Editing a minibinder against a PepSY-like protein

The target was a putative beta-lactamase-inhibitor-like PepSY-like domain-containing protein from the Chryseobacterium group.

Target sequence: MKNLKLATLSILMSTFVFSSCEKKVVVQNPTDNTTKTSKTEVIKSNSEASNAEQDLPQKVKNFLTEHYAGIPISKYKVKTNTRGKEYEVKLNNGVEVEFDNSENWKDIKDYNGVPDVLVPANIKAYVNKNYKDIKIKSLERKSDKNMIKADLLNGIDLDFDMNGTFLRID

Starting minibinder: DISERVKRIERRFMELVRKSKRGSREEKEEYLREIIELFNEVYFLLKEGELRNDEVAEELMEEIKEYLKELDRELQ

Folding the sequences together gives this model.
């Protein structure tokens, strides 16, 4: 019985991708004059990446030099909230990195594969064992949920605890 | 050729679904791993082959992915 073929609700996949439009923060990039915005946002034209040296903290710049050396910043955002500042950086090769208010990375998107050194060893081992030759395209540290989310290039999303122990396929 | 490979993957997937529904917990875990391998195989056919935008193969990937999530939840 091929009942699974009747579940052509595979369209749900496309809606999940567009439900990530929480990144409407990107849509707000053209909104200059942050009048009335609830958070401070530095809106850069494509030519304003030159301000990154002044606007980004040294720890963030060091991270980019260490792991993404030689790749120019395409744009960035500085978000101010009650806990301090958070940073979002997009590189010319499409890599995106978000940093928390302690200037530690919390979300990396890299369709060429998140660098191995940034992937906890247990997560790397699990992915190598179960998803041979599949790259991790996104790695997110969800500290409030004590969890690490790894999204694979093949579309499988995996949840791990903070020790890198596999929790579930999401 | 490629179309026949996708059909063989679909047939094997449906066989594994039937087996996993009847299997012990230990058997379900083994079948989960086999189904993951089928998912990866379809992915590489789409990426490396000339099946870009093939609706049948993309729908098969989505069906396998949804079942993987269901079986994994059952094993939690």
């Amino acid at each position: 019985m091929k009942n699974l073929k009747l579940a052509t609700l595979s369209i749900l996949m496309s809606t999940f991708v567009f439900s990530s439009c929480e990144k409407k923060v990107v849509v707000q990039n053209p909104t200059d004059n942050t009048t009335k915005t609830s958070k401070t946002e530095v809106i850069k034209s494509n030519s304003e990446a030159s301000n990154a040296e002044q606007d980004l903290p040294q720890k963030v710049k060091n991270f980019l030099t260490e792991h993404y050396a030689g790749i120019p910043i395409s744009k960035y955002k500085v978000k101010t909230n009650t806990r301090g500042k958070e940073y979002e950086v997009k590189l010319n090769n499409g890599v995106e990195v978000e940093f928390d208010n302690s200037e530690n990375w919390k979300d990396i998107k890299d369709y060429n594969g998140v660098p191995d050194v940034l992937v906890p060893a247990n997560i790397k081992a699990y992915v190598n064992k179960n998803y041979k030759d599949i790259k991790i395209k996104s790695l997110e540290r969800k500290s409030d949920k004590n969890m690490i989310k790894a999204d694979l290039l093949n579309g499988i999303d995996l949840d791990f605890d903070m020790n890198g122990t596999f929790l579930r396929i999401d | 050729d490629i179309s026949e490979r996708v059909k063989r993957i679909e047939r094997r997937f449906m066989e594994l679904v039937r087996k996993s529904k009847r299997g012990s917990r230990e058997e379900k875990e083994e079948y989960l791993r086999e189904i993951i391998e089928l998912f990866n195989e379809v992915y590489f056919l789409l990426k490396e082959g000339e099946l870009r935008n093939d609706e049948v193969a993309e729908e098969l990937m989505e069906e396998i992915k949804e079942y993987l999530k269901e079986l994994d939840r059952e094993l939690q």

Every structure and outcome here was computed, and none was measured in a lab.

The first variant, Lys47Tyr/Met61Ser/Glu63Tyr/Lys65Trp, was a large predicted loss against the starting design, which remained the working design. It could not be placed confidently on the target. Of the replaced residues, only Lys65, on the binder's third helix, had made firm contacts, hydrogen bonding to the backbone of target Gly155 and resting against Ile156. Tryptophan may have fitted poorly there, though the edits could not be judged separately.

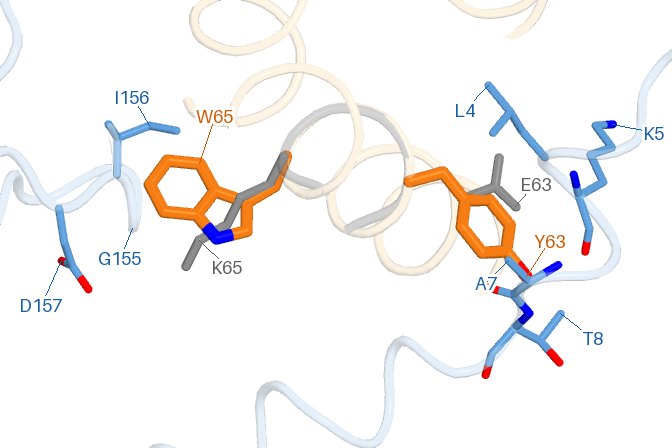
Lys65Trp and Glu63Tyr laid onto the earlier pose near target Leu4, Gly155 and Ile156, with old side chains gray, new ones orange and target residues blue. Throughout, dashed lines are the polar contacts of just the one model drawn; the description keeps to bonds found in a majority of the models.

Phe39Ile, on the second helix, brought a large predicted loss. Phenylalanine had packed against target Asn154 and Ile156, whereas isoleucine reached only Ile156. The binder shifted, and its Lys65 lost the hydrogen bond to Gly155. A short, branched side chain seemed a poor substitute for a flat ring.

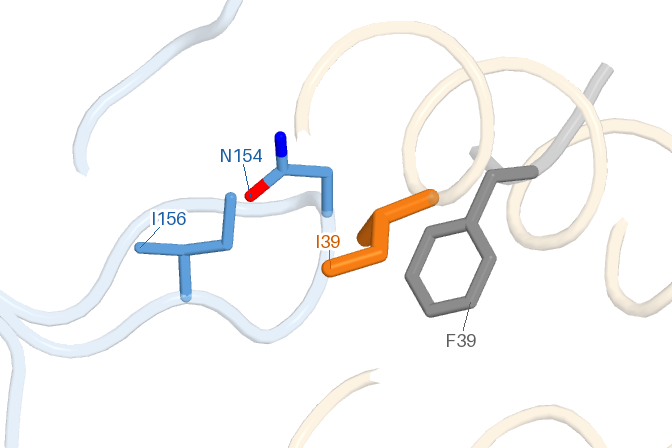
Phe39Ile beside target Asn154 and Ile156.

With Asn40Met/Tyr43Gln/Lys69Val/Gln76Asp came a large predicted loss and no reliable placement. On the second helix, Asn40 had hydrogen bonded to target Asn154, and Tyr43 had covered Ile134, Leu153 and Asn154. Farther along the binder, Lys69 had lain against target Ile169 and Asp170, while the terminal Gln76 bonded to the backbone of Leu167. Disturbing both ends of the interface at once probably left too little to hold it.

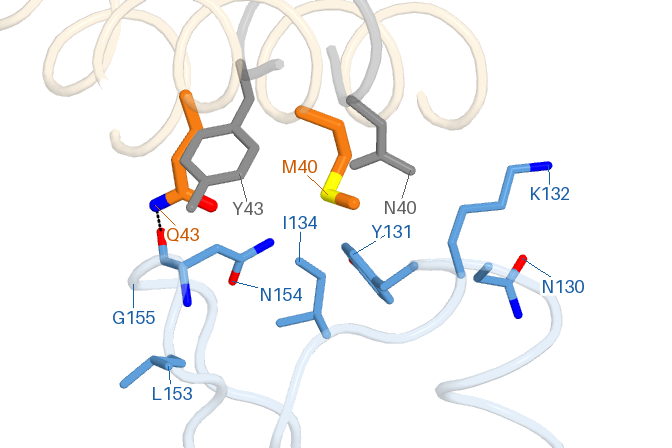
Asn40Met and Tyr43Gln with target Ile134, Leu153 and Asn154.

Met61Glu gave a predicted loss. The methionine, on the third helix, had only grazed target Asn154, and glutamate found no lasting partner. The binder moved, and its Leu68 settled against target Ile156 and Ile169. These contacts did not explain the decline.

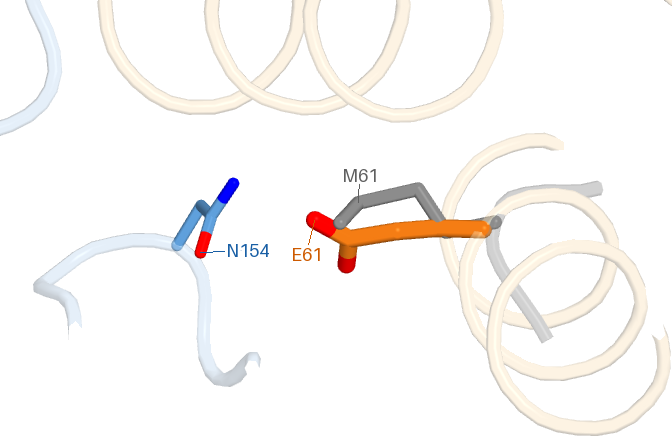
Met61Glu near target Asn154.

For Asn40Gln/Tyr43Ile/Glu62Met/Leu68Met, the predicted loss was large. Gln40 leaned on target Tyr131 instead of bonding to Asn154, Met68 touched Ile156, and position 62 stayed out of contact. Ile43 only brushed Asn154, giving up the tyrosine's broad coverage, and the neighboring Phe44 came away from target Asp133 and Ile134. Weakening this aromatic pair was a plausible cause, although no variant isolated it.

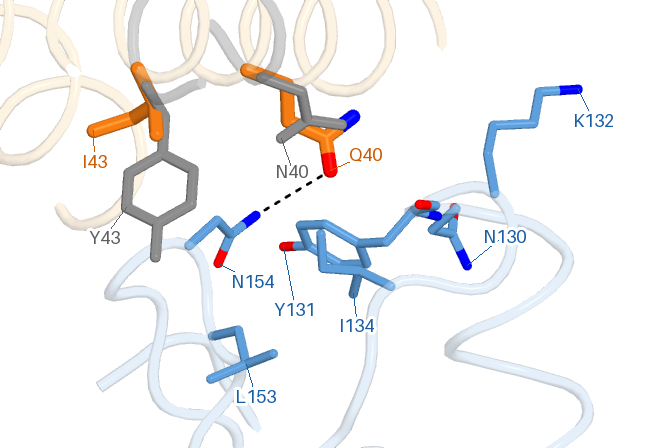
Asn40Gln and Tyr43Ile with target Tyr131, Ile134, Leu153 and Asn154.

Phe13Met/Asn40Glu/Glu59Ser/Glu63Lys produced a predicted loss. Glu40 traded the bond to target Asn154 for one to the backbone of Lys132 and packed on Tyr131. Meanwhile, positions 13 and 63 let go of target Leu4, binder Phe44 slipped off Asp133, and position 59 still had no partner. The new hydrogen bond apparently did not offset the other changes.

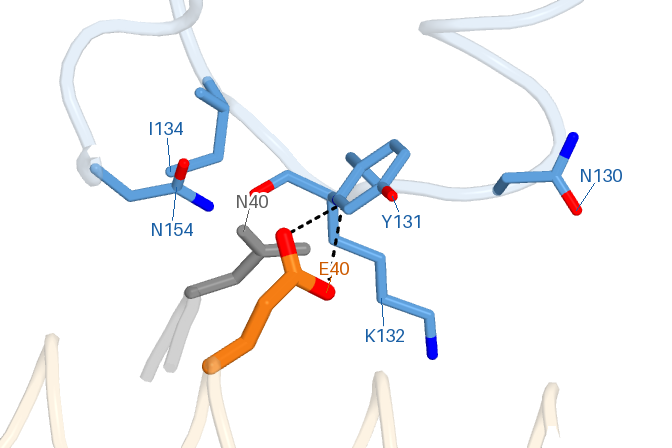
Asn40Glu among target Tyr131, Lys132 and Asn154.

Leu68Phe, on the third helix, led to a large predicted loss. Leucine had lightly touched target Ile156 and Ile169, and phenylalanine packed against both, as might be expected of a larger hydrophobic group. But the binder shifted, its Asp72 lost contact with target Arg168, and its Arg33 came close to the similarly charged Lys129. The ring may have acted as a wedge, improving its own contacts at the expense of the overall fit.

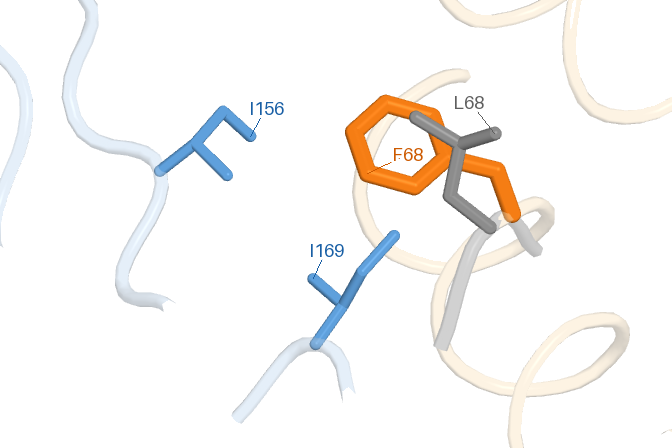
Leu68Phe beside target Ile156 and Ile169.

The variant Glu59Lys/Glu62Leu/Lys69His/Asp72Asn registered a large predicted loss. Positions 59 and 62 made no steady contact before or after. His69 scarcely reached target Ile169 and Asp170, where lysine had offered a long chain and a positive charge beside the acid. Asn72 kept the bond to the backbone of Ile169 but left Arg168, and binder Gln76 lost its bond to Leu167. Together, the edits appeared to loosen the hold on the target's final strand.

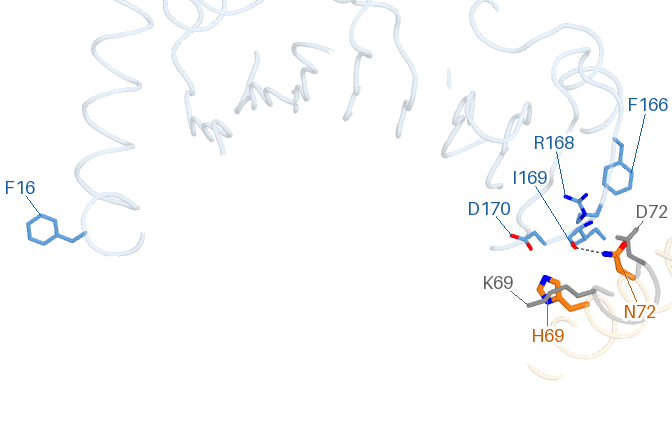
Asp72Asn and Lys69His with target Arg168, Ile169 and Asp170.

Glu10Asp/Arg33Thr/Glu63Asp/Lys65Phe ended in a large predicted loss, with no dependable model of the complex. Glu10 had made no lasting contact, and Arg33 and Glu63 had only skimmed target Asn130 and Leu4. That made position 65 the natural suspect, since phenylalanine cannot donate lysine's hydrogen bond to target Gly155, but the other edits could have contributed.

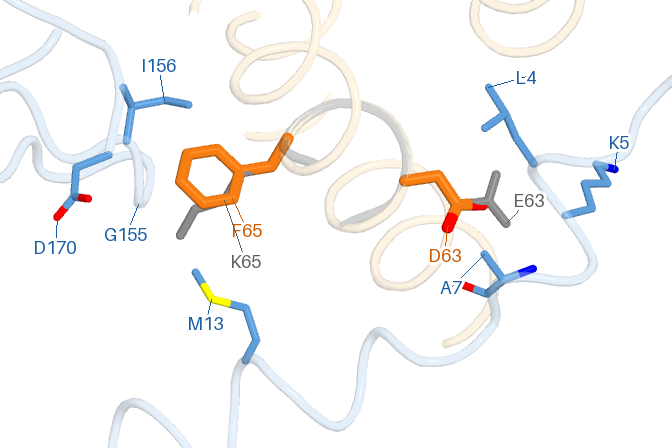
Lys65Phe and Glu63Asp laid onto the earlier pose near target Leu4, Gly155 and Ile156.

Lys65Tyr, tried alone, was a predicted loss. Tyrosine packed on target Ile156 and Ile169 and hydrogen bonded to the backbone of Asp157 in place of Gly155. As the binder moved, its Asp72 reached target Phe166, but its Arg33 again approached Lys129. Every variant with a ring at position 65 had now fallen short, suggesting that slender, flexible lysine suited the spot better.

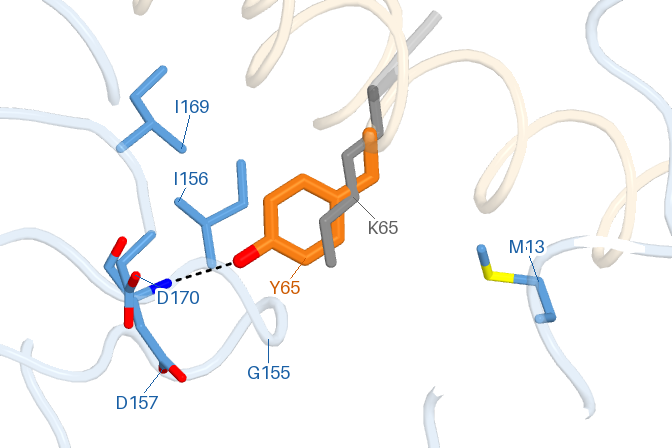
Lys65Tyr with target Gly155, Ile156, Asp157 and Ile169.

Tyr43Pro/Glu63Lys/Lys69Gln/Gln76Leu resulted in a large predicted loss, and its position on the target was uncertain. Proline removed the ring that had covered target Ile134, Leu153 and Asn154, and it also tends to disrupt helices. Gln69 took away the positive charge beside target Asp170, and Leu76 had no polar side chain to offer the backbone of Leu167. Any of these could have mattered.

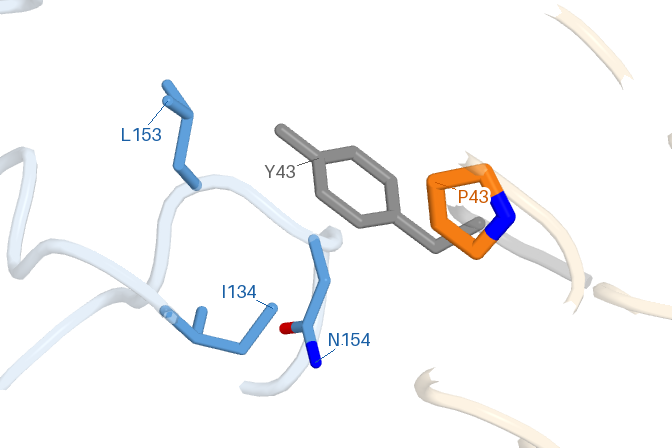
Tyr43Pro laid onto the earlier pose beside target Ile134, Leu153 and Asn154.

Phe44Tyr came out as a predicted loss. Phenylalanine had packed on target Asp133 and Ile134, while tyrosine kept only Ile134 as the binder shifted. The added hydroxyl may have made the ring harder to seat against this target loop.

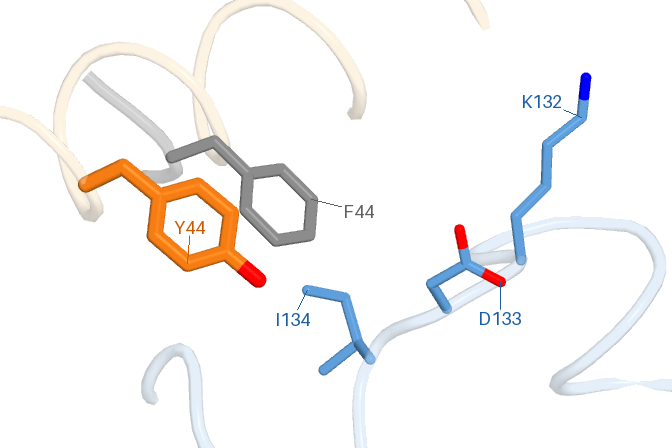
Phe44Tyr beside target Asp133 and Ile134.

Phe39His delivered a predicted gain and became the working design. Histidine preserved the packing on target Asn154 and Ile156. In the adjusted pose, binder Asn40 exchanged its bond to Asn154 for one to the backbone of target Asn130 and also packed on Tyr131. Unlike isoleucine, histidine kept a flat ring at position 39, and its smaller, more polar ring may have suited a site shared by an amide and a hydrophobic side chain.

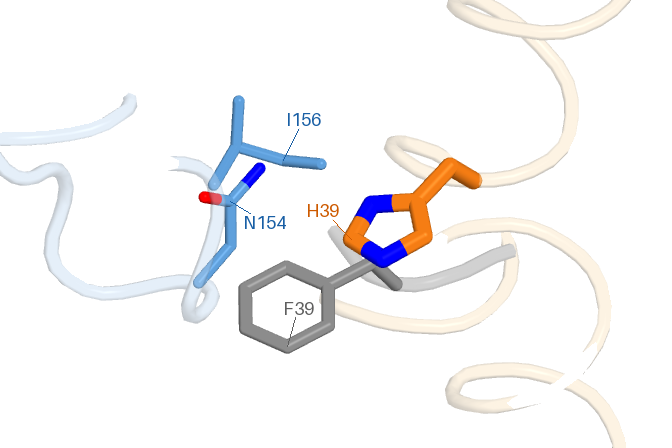
Phe39His beside target Asn154 and Ile156.

Gln76Glu, added to the His39 design, made no appreciable predicted difference and was not kept at this point. Glutamine had bonded to the backbone of target Leu167, whereas glutamate lay against Arg168 and formed a salt bridge with it. One polar interaction had replaced another, apparently at about equal value.

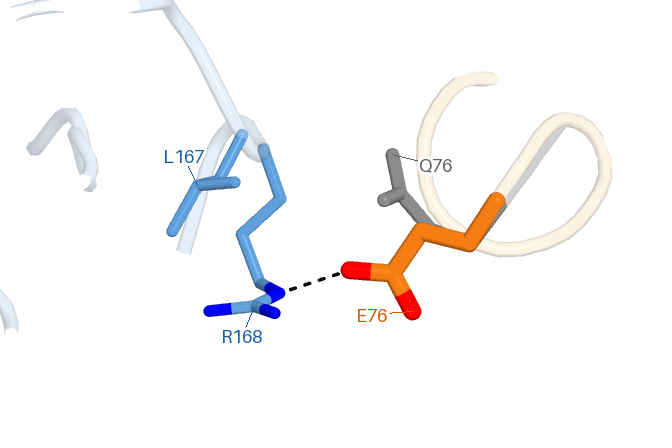
Gln76Glu with target Leu167 and Arg168, the old binder laid onto the new pose.

Lys7Glu/Glu59Arg/Asp72Ser/Gln76Glu yielded a predicted gain, and all four edits joined His39 in the working design. Glu76 again paired with target Arg168. Ser72 did what aspartate had done, packing on Arg168 and Ile169 and bonding to the backbone of Ile169, while binder Ile36, Leu68 and Lys69 all picked up packing on Ile169.

The smaller, uncharged serine may have let the helices settle closer. However, positions 7 and 59 reversed charge and could have mattered even without steady target contacts. Since Gln76Glu alone had been neutral, the gain seemed to need at least one of the other edits.

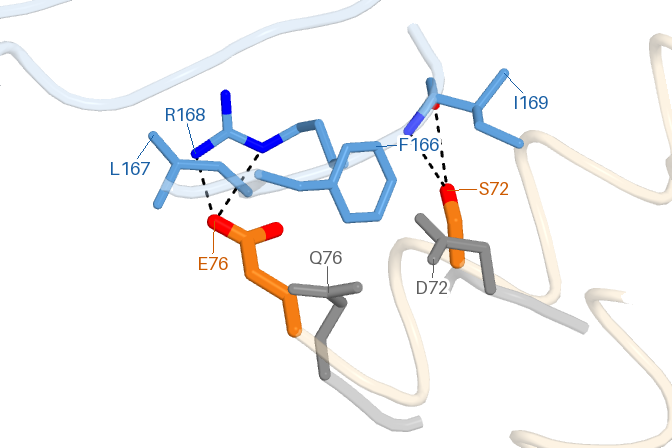
Asp72Ser and Gln76Glu with target Leu167, Arg168 and Ile169.

Leu68Phe, repeated on this new working design, was a large predicted loss. The ring added target Ile156 to leucine's contact with Ile169, but binder Ile36 and Lys69 lost their packing on Ile169, and Lys65 lost its packing on Gly155. The same outcome in two backgrounds supported the idea that phenylalanine was too bulky here.

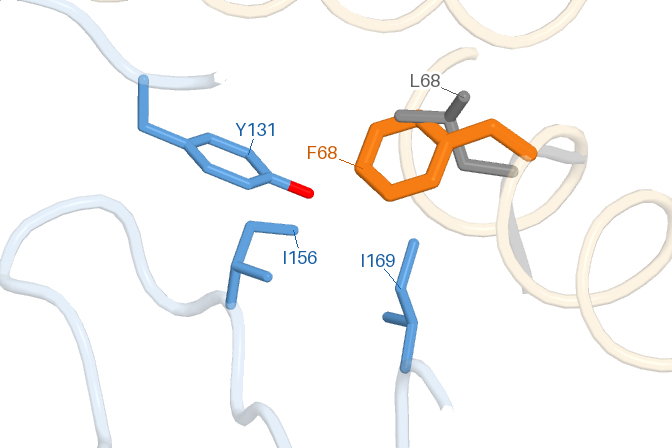
Leu68Phe with target Tyr131, Ile156 and Ile169, the old binder laid onto the new pose.

Arg33Ala left the prediction about level, so the working design kept its arginine. That residue, on the second helix, had made only glancing contact with target Asn130, and alanine made no steady contact at all. The long, charged side chain seemed to contribute little in this pose.

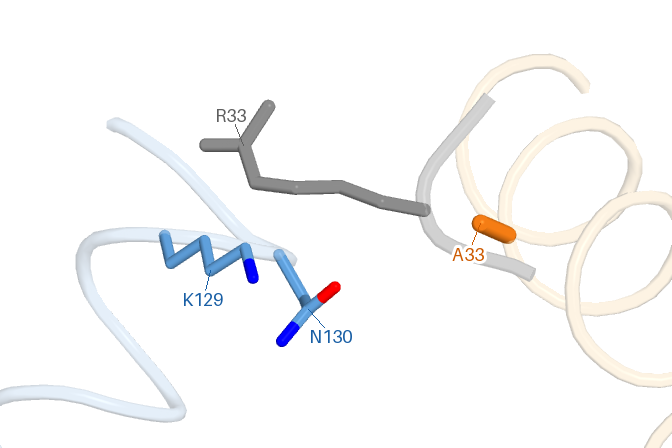
Arg33Ala near target Lys129 and Asn130.

Glu7Asn/Met14Trp/Ile36Trp/Phe44Tyr showed a large predicted loss and was set aside. Positions 7 and 14 stayed clear of the target. Ile36 had packed on target Tyr131 and Ile169, and tryptophan extended this to Tyr126, Asn130, Ile156 and Leu158, also hydrogen bonding to Tyr131. Tyr44 bonded to the backbone of target Asp133.

Yet the binder shifted, its Asn40 lost the bond to Asn130, its Lys65 lost packing on Gly155, and its Arg33 neared target Lys129. Trp36 may have displaced its neighbors, but Phe44Tyr had already been unfavorable alone, so the tryptophan could not be singled out.

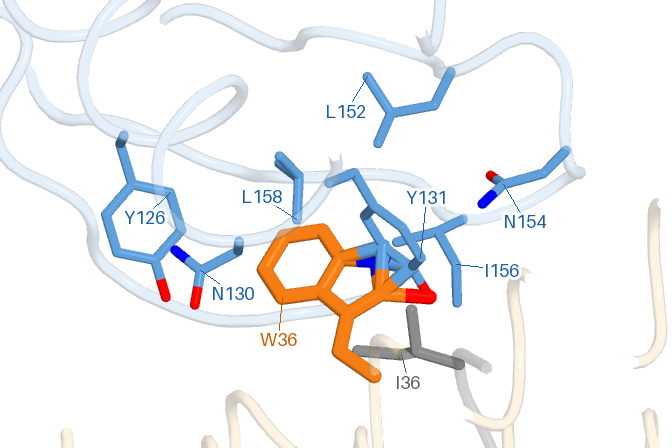
Ile36Trp among target Tyr126, Asn130, Tyr131, Ile156 and Leu158.

The best design overall carried Lys7Glu/Phe39His/Glu59Arg/Asp72Ser/Gln76Glu. It represented a large predicted gain over the start, and its interface was modelled with confidence.

Final minibinder: DISERVERIERRFMELVRKSKRGSREEKEEYLREIIELHNEVYFLLKEGELRNDEVAERLMEEIKEYLKELSRELE

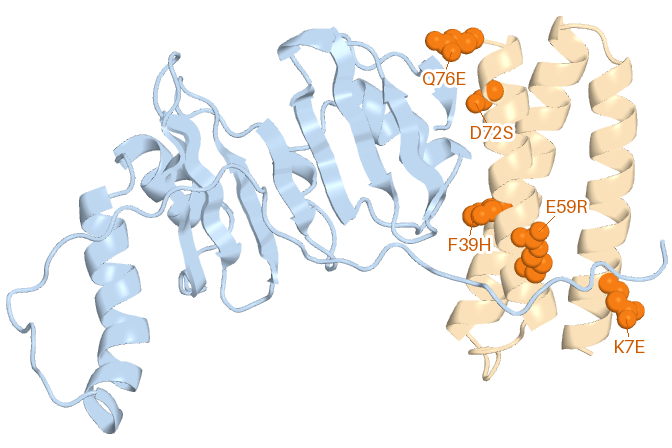
The final complex, with the target pale blue, the binder pale orange and side chains that differ from the start as orange spheres.

The predictions favored a binder that laid its second helix against the target surface around Tyr131, Ile134 and Asn154. That meant a flat ring at position 39, with histidine the best of those tried, and a small hydrogen-bonding residue, Asn40, reaching the backbone of target Asn130. Tyr43 and Phe44 supplied aromatic packing around target Ile134, while medium-sized hydrophobic residues, Ile36 and Leu68, met Ile169 from the two helices.

Along the third helix and its tip, the favored side chains matched the target's backbone and charges. Lys65 bonded to target Gly155, Lys69 lay along Ile169 and Asp170, and a small polar Ser72 bonded to the backbone of Ile169. The unedited Arg73 formed a salt bridge with target Asp170, and Glu76 formed one with Arg168, though that edit brought no gain alone.

The predictions argued against rings at binder positions 65 and 68, isoleucine at 39, tyrosine at 44 and glutamate at 61. With less certainty, because those edits came in groups, they also discouraged tryptophan at 36 and replacing Tyr43 or Lys69. Extra contacts from a larger side chain repeatedly came with a worse prediction, so the modelled preference was for residues that fitted without displacing their neighbors.